# Reading a minibinder's interface with ATP synthase subunit epsilon

The surface this binder covers is a patch of beta strands and adjoining loops, where nonpolar side chains mix with charged ones. It belongs to the F0F1 ATP synthase epsilon subunit from Gammaproteobacteria. The 69-residue minibinder meets it with two helices and the loop between them.

Target: MSARFRMEVYDSRQLACVEEVWQFVGEDASGCFGLMAHHQRFMTVLESGLARFRHGLDDAVADWEYLAFPGALLSFEDNVLRIIARRFWRHADFDQISRILEEQMLRDQQASQQLRLSLAKIEENMMLRIWELKKHQA

Starting binder: MTKKEKKILKRAKKRAKELLKEVDKIEGTEYSFDRLLPKGATISQAIQVVELLELYVPILKKKKKEKKK

Predicted complex (target, then binder):
């Protein structure tokens, strides 16, 4: 059995694949948790913020990398970790990723407000599209 | 919570459950809805779960199609 697992991170624009991950650390509504190879099947929602992962067995060097996202779906199955977010950022430098997260949190507050309205308006937007189509067909 | 807000929350939960059922079907398992969206969740949290599942389902379907080839 491999001591590593594969990690795939998606958004609507990109996929980041990490073939050899030793450990992943994230946070859901219940708190901070870690994943290692062959963890049981698991699905949760990650809180807005940071997660981190590392490649090496050797803890002598800080080889952590960081992911920032406004929230994410996490699925671990068959020794593959999948993380799905609206947007994500990846960086090895903690200070850099922390700055990105702070900027993104402000933008996400504004976007989240629009998205709440969006679900209420899904049917309205469909009706508006139908109306625009009829206007061009007349 | 207003009557309109309760309706939005109910619609978001319904959609999230439908999407989770599709994930369950594709992966051959049953994930806990309550773990994804606990009782007492806000409208914002429910909308987020819907968005995340909307992103995930197409990815899973694409991977299933690639396996058949």
């Amino acid at each position: 059995m491999s001591a590593r697992f594969r990690m795939e991170v998606y958004d609507s624009r990109q996929l980041a694949c990490v073939e050899e991950v030793w450990q992943f650390v994230g946070e859901d509504a219940s708190g901070c948790f870690g994943l290692m190879a062959h963890h049981q099947r698991f699905m949760t929602v990650l809180e807005s913020g940071l997660a981190r992962f590392r490649h090496g067995l050797d803890d002598a060097v800080a080889d952590w990398e960081y992911l920032a996202f406004p929230g994410a779906l996490l699925s671990f199955e068959d020794n593959v970790l999948r993380i799905i977010a609206r947007r994500f950022w990846r960086h090895a430098d903690f200070d850099q990723i922390s700055r990105i997260l702070e900027e993104q949190m402000l933008r996400d507050q504004q976007a989240s407000q629009q998205l709440r309205l969006s679900l209420a308006k899904i049917e309205e937007n469909m009706m508006l599209r139908i109306w625009e189509l009829k206007k061009h067909q007349a | 919570m207003t009557k309109k807000e309760k309706k939005i929350l109910k619609r978001a939960k319904k959609r999230a459950k439908e999407l989770l059922k599709e994930v369950d079907k594709i992966e051959g398992t049953e994930y806990s809805f309550d773990r994804l969206l606990p009782k007492g969740a806000t409208i914002s949290q429910a909308i987020q779960v819907v968005e995340l599942l909307e992103l995930y389902v197409p990815i899973l379907k694409k991977k299933k199609k690639e396996k058949k080839k």

All structures and binding effects here are computed, and none is measured. Each mutant is made from, and compared with, the reference: the best binder so far, initially the starting one.

## V49K

Problem: What does lysine do in place of valine in the binder's second helix?

Solution: V49K is expected to hurt badly. V49 only grazes target V45, yet with lysine the binder cannot be placed reliably. Such light contact hardly explains the loss, though a charge may be difficult to bury here.

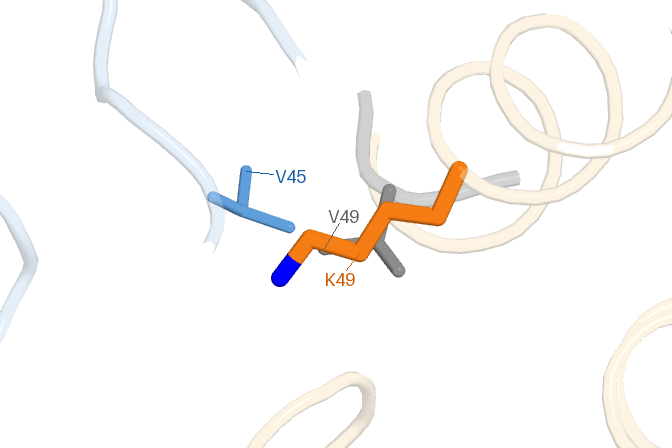
V49K beside target V45, with the old side chain gray, the new one orange and the target's residues blue. In every panel, a dashed line is a polar contact in that particular model; a bond that most other predictions lack is treated as absent in the text.

## I47A

Problem: What happens when this second-helix isoleucine shrinks to alanine?

Solution: The predicted effect of I47A is neutral. I47 brushes target R116, while alanine makes no lasting contact, so that touch seems to contribute little.

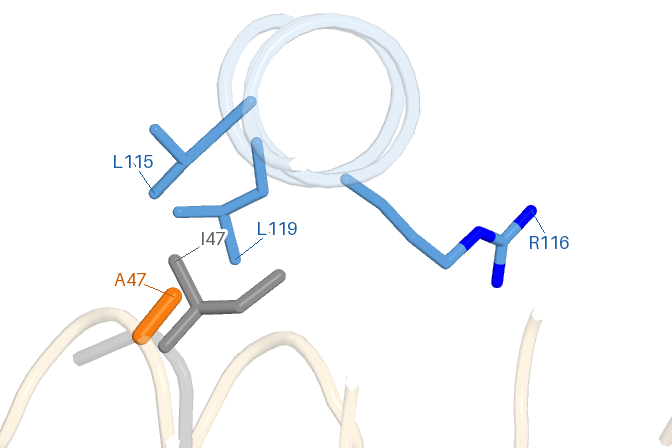
I47A with target L115, R116 and L119.

## R35E

Problem: How does a charge reversal in the binder's loop fare?

Solution: R35E is disfavored by the calculation. Arginine lies against target F42, whereas glutamate merely skims target M43. The shorter, acidic side chain is probably a poorer partner for the aromatic ring.

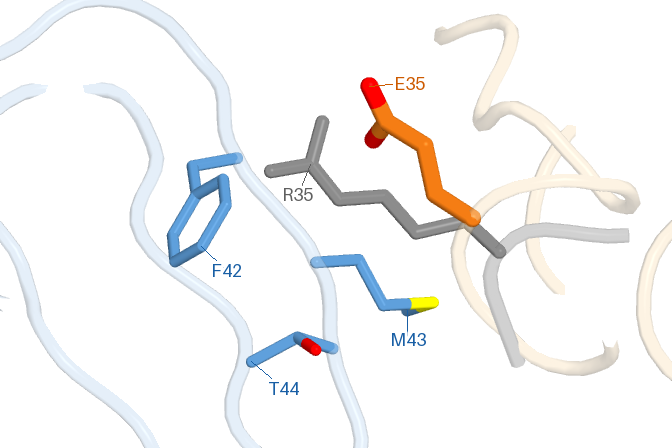
R35E with target F42, M43 and T44.

## S44Y

Problem: What comes of swapping a small second-helix serine for tyrosine?

Solution: S44Y makes little predicted difference. Serine has no persistent partner, and tyrosine reaches target L115, but the extra contact brings no clear benefit.

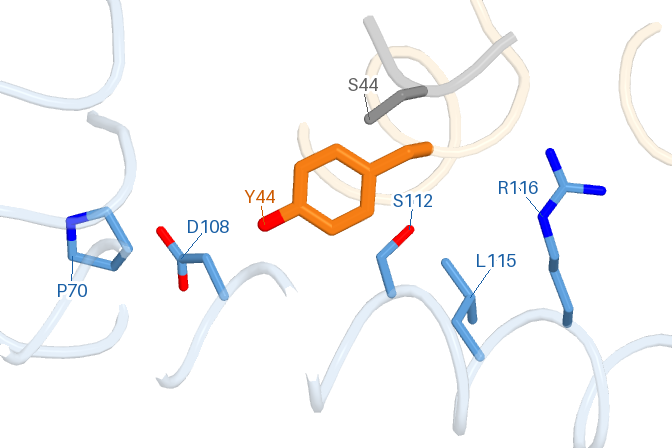
S44Y with target P70, D108, S112, L115 and R116.

## I43V

Problem: Does removing one carbon from this second-helix side chain matter?

Solution: I43V is expected neither to help nor to hurt. Neither residue stays in contact with the target, and both are branched and nonpolar.

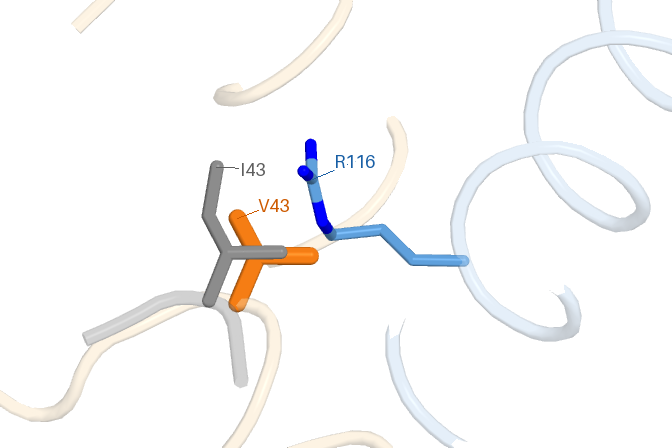
I43V near target R116.

## L36I

Problem: How does the binder's loop respond to an isomer of leucine?

Solution: L36I is computed to be about neutral. Leucine rests on target M43, T44 and V45. Isoleucine gives up T44 but keeps the nonpolar M43 and V45, which appears sufficient.

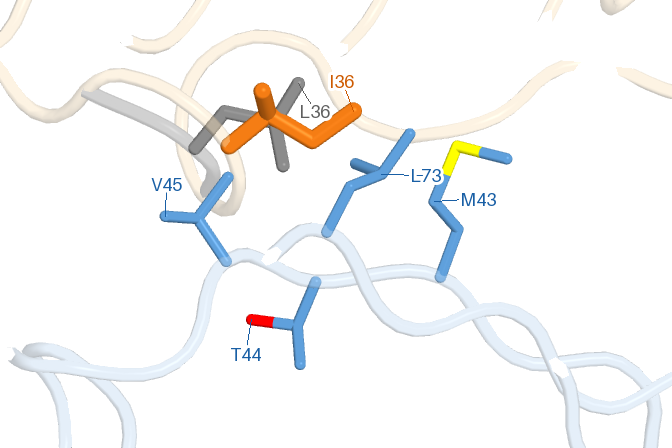
L36I with target M43, T44, V45 and L73.

## Y56W

Problem: What does a larger aromatic ring do midway along the second helix?

Solution: Y56W is expected to be a weaker binder. Y56 nestles among target M43, L73, S75 and I84 and hydrogen-bonds to S75. Tryptophan yields no dependable binding arrangement, perhaps because it is bulkier and lacks the hydroxyl.

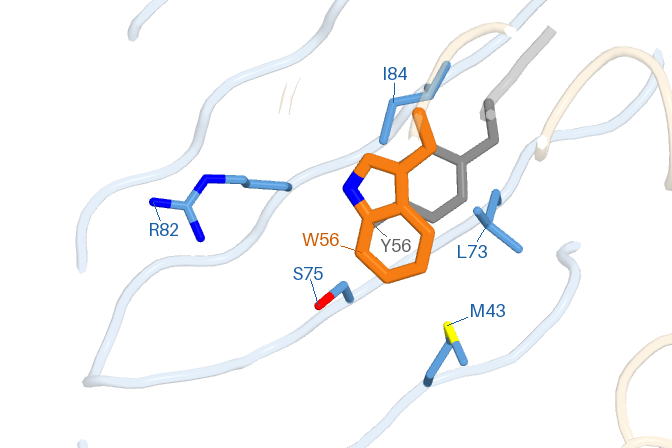
Y56W with target M43, L73, S75, R82 and I84.

## Y56R

Problem: And what does arginine do at the same position?

Solution: The predicted effect of Y56R is negative. Arginine retains the hydrogen bond to target S75 and contact with M43, L73 and I84, but brings its positive charge near target R82. The binder shifts, and its L52 picks up target V45. Together, the substitutions suggest that this site suits a neutral ring of tyrosine's size, and that a hydrogen bond alone is not enough.

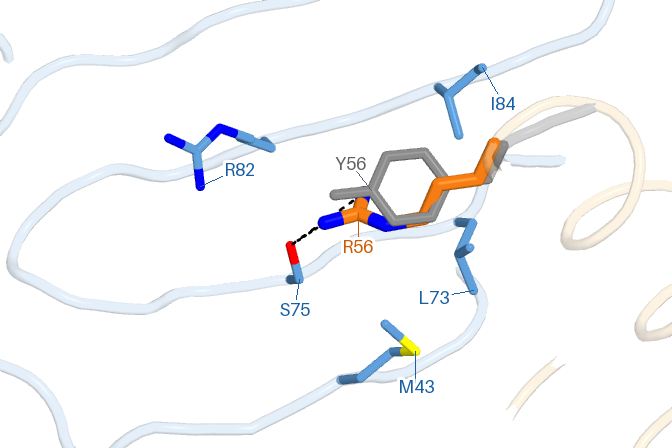
Y56R with target M43, L73, S75, R82 and I84, the old binder overlaid on the new pose.

## A12M

Problem: What follows from lengthening an alanine in the first helix?

Solution: A12M leaves predicted binding much as it was. Alanine has no stable target contact, while methionine meets target M126. Binder I47 also reaches M126, and binder E51 forms a salt bridge with target R129. These additions lie outside the strand patch and bring no evident gain.

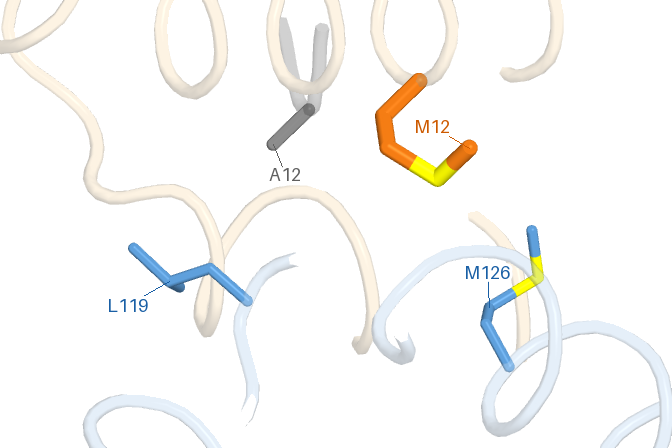
A12M with target L119 and M126.

## V23I

Problem: How does one extra carbon in the first helix fare?

Solution: The calculation has no real preference between V23I and the reference. A glancing contact with target M43 becomes firmer, and binder L53 settles against target L73. The closer fit apparently adds little.

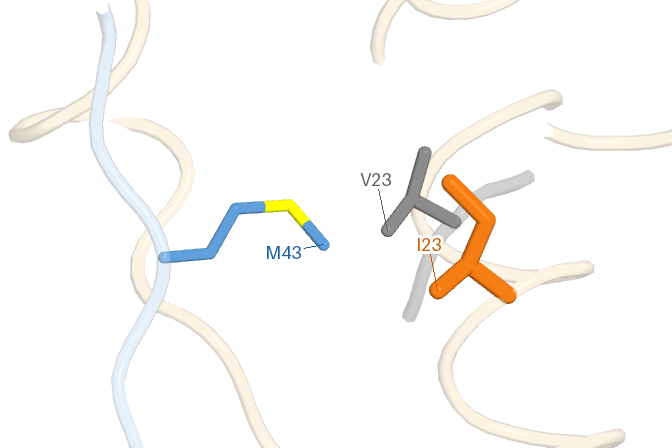
V23I beside target M43.

## I59Q

Problem: What does a polar side chain do late in the second helix?

Solution: I59Q is computed to be unfavorable. Isoleucine sits against target Y10, while glutamine only brushes Y10 and I84. An amide probably covers the aromatic ring less well than a branched hydrocarbon does.

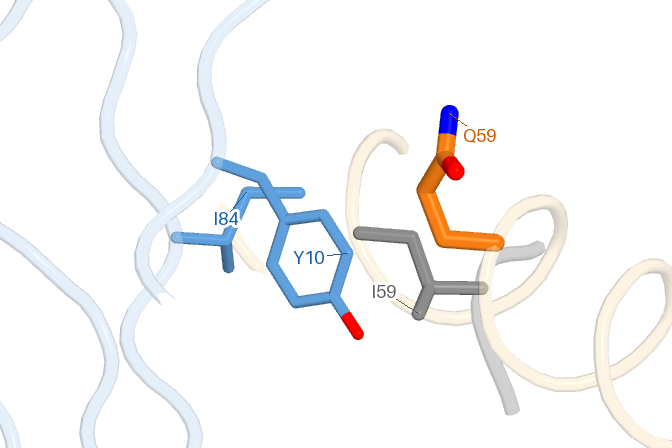
I59Q with target Y10 and I84.

## L52Y

Problem: What happens when this second-helix leucine becomes tyrosine?

Solution: L52Y is expected to hurt. Leucine fits against target A72, L73 and A85. Tyrosine trades A85 for G71 and hydrogen-bonds to the A72 backbone, and the binder moves. Elsewhere, binder E27 pairs with target R82, binder Y31 hydrogen-bonds to target S75, and binder I47 meets target M126. The ring may be too large for leucine's place, and the new contacts do not compensate.

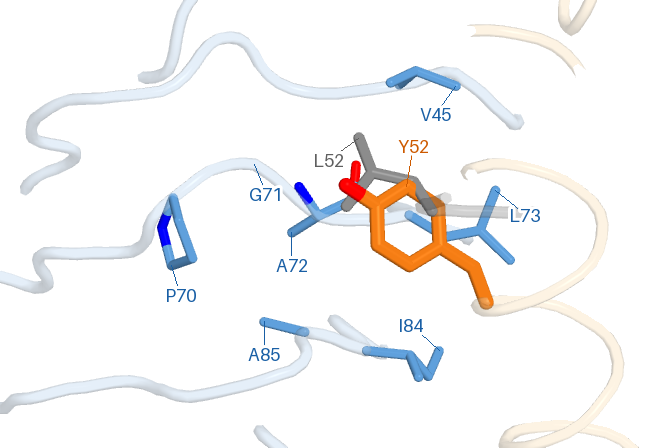
L52Y with target V45, P70, G71, A72, L73, I84 and A85.

## I47L

Problem: How does leucine compare with isoleucine at binder position 47?

Solution: I47L is neither favored nor disfavored by the calculation. A faint touch on target R116 gives way to contact with target I130. As with alanine, the position seems to matter little.

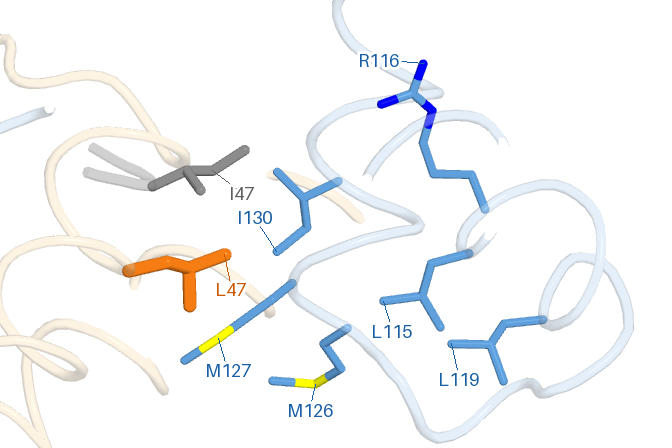
I47L with target L115, R116, L119, M126, M127 and I130.

## L53A

Problem: What comes of trimming this second-helix leucine to alanine?

Solution: The predicted effect of L53A is strongly negative. L53 makes only slight contact with target L73, yet the mutant has no reliable placement. The contacts do not explain this, although leucine may support the binder's own fold.

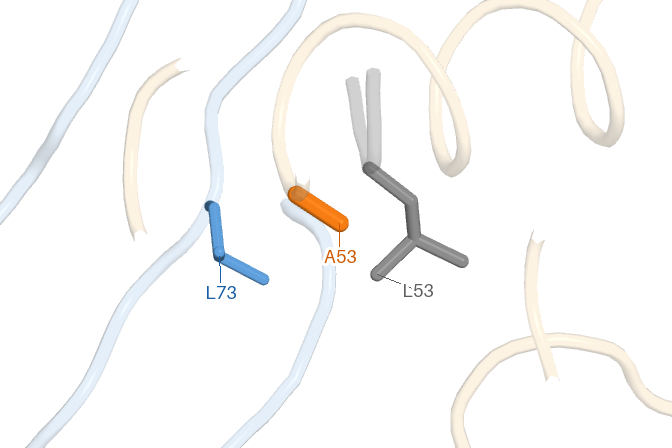
L53A beside target L73.

## L55M

Problem: What does methionine do in place of this second-helix leucine?

Solution: L55M is expected to help, and it becomes the reference. Leucine leans on target I84. Methionine keeps that contact and extends to target D11 and A85, while binder V23 closes on target M43. A longer, flexible side chain plausibly follows this surface better.

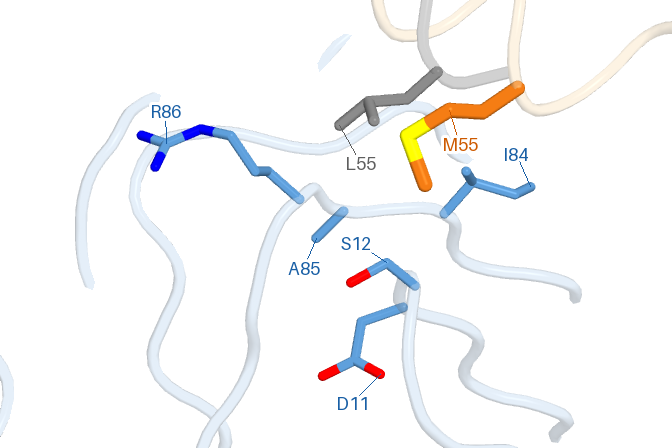
L55M with target D11, S12, I84, A85 and R86.

## L36S

Problem: How does serine fare at position 36 in the binder's loop?

Solution: L36S, made with M55 in place, is computed to be highly unfavorable. Leucine covers target M43, T44 and V45, but with serine no trustworthy pose emerges. Since isoleucine is tolerated, the need seems to be for nonpolar bulk rather than one exact shape.

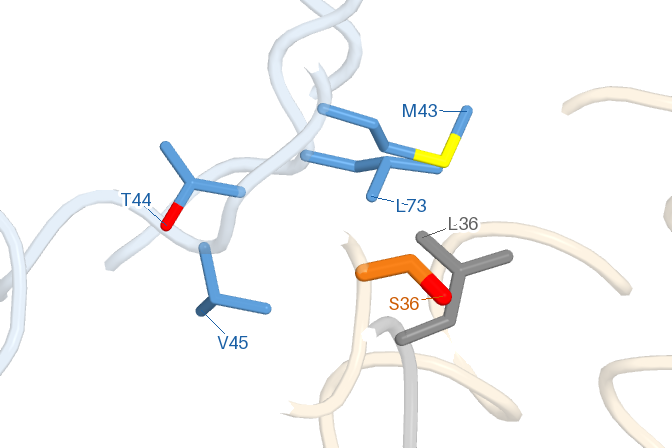
L36S with target M43, T44, V45 and L73.

## Q48Y

Problem: What happens when this second-helix glutamine becomes tyrosine?

Solution: Q48Y is favored by the calculation and joins L55M in the reference. Glutamine only skims target V45, P70 and G71. Tyrosine lies against target P70, G71 and R86 and hydrogen-bonds to the backbones of G71 and R86. The binder shifts, its E51 gains a salt bridge with target R86, and its V23 loses contact with target M43. A flat ring with a polar tip seems well matched to these loops.

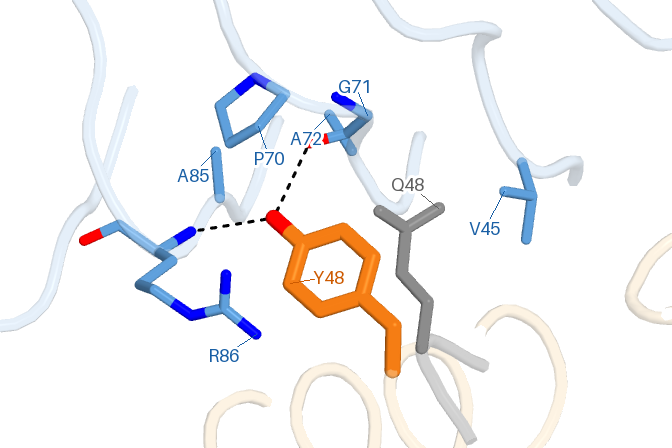
Q48Y with target V45, P70, G71, A72, A85 and R86.

## Y48L

Problem: What does leucine do in place of that tyrosine?

Solution: Y48L is expected to be a much weaker binder. Leucine just grazes target P70 and G71, losing R86 and the backbone hydrogen bonds. A new contact between binder P58 and target Q137 does not make up for it. Tyrosine probably supplies a combination of ring surface and hydrogen bonding that neither leucine nor glutamine matches.

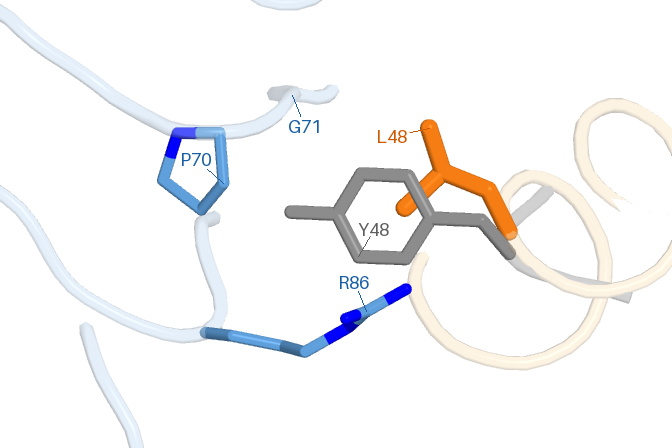
Y48L with target P70, G71 and R86, the old binder overlaid on the new pose.

## The resulting design: Q48Y+L55M

The best design overall carries Q48Y+L55M. It is expected to be a far stronger binder than the starting one, and its interface is modelled with confidence.

Final binder: MTKKEKKILKRAKKRAKELLKEVDKIEGTEYSFDRLLPKGATISQAIYVVELLEMYVPILKKKKKEKKK

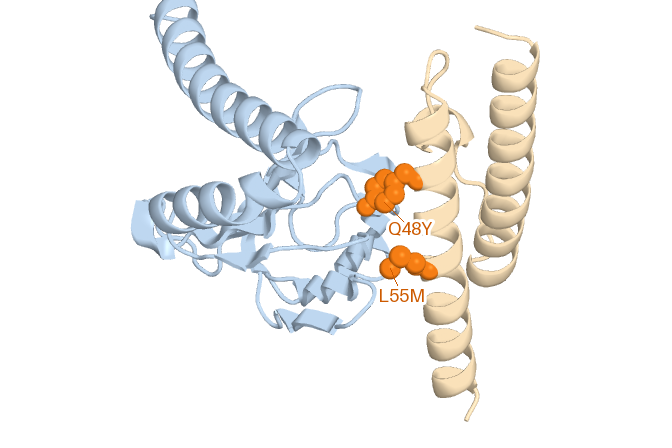
The whole final complex, with the target pale blue, the binder pale orange and the Q48Y+L55M side chains as orange spheres.

## What this target wants from a binder

The predictions favor a closely fitted second helix across the target's strands. That means compact, nonpolar L52 against target A72, L73, I84 and A85, flexible M55 reaching target D11 and I84, and nonpolar I59 on target Y10. Tyrosine is preferred at binder position 48, where it bonds to the backbone of target G71 and R86, and at 56, where it covers target M43, L73 and I84 and bonds to S75.

In the binder's loop, they favor leucine or isoleucine at 36, over target M43 and V45, and arginine at 35, which rests on target F42 and in the final model pairs with target D28. Salt bridges from binder E51 to target R86 and from binder K63 to target E8 are also modelled, though neither is tested alone.

The changes to avoid, by these predictions, are tyrosine at 52, tryptophan or arginine at 56, leucine at 48, glutamate at 35, and polar replacements at 36 or 59. Binder V49 and L53 are worth keeping despite their light contacts. The substitutions tried at binder positions 12, 23, 43, 44 and 47 make little computed difference, even when they add contacts.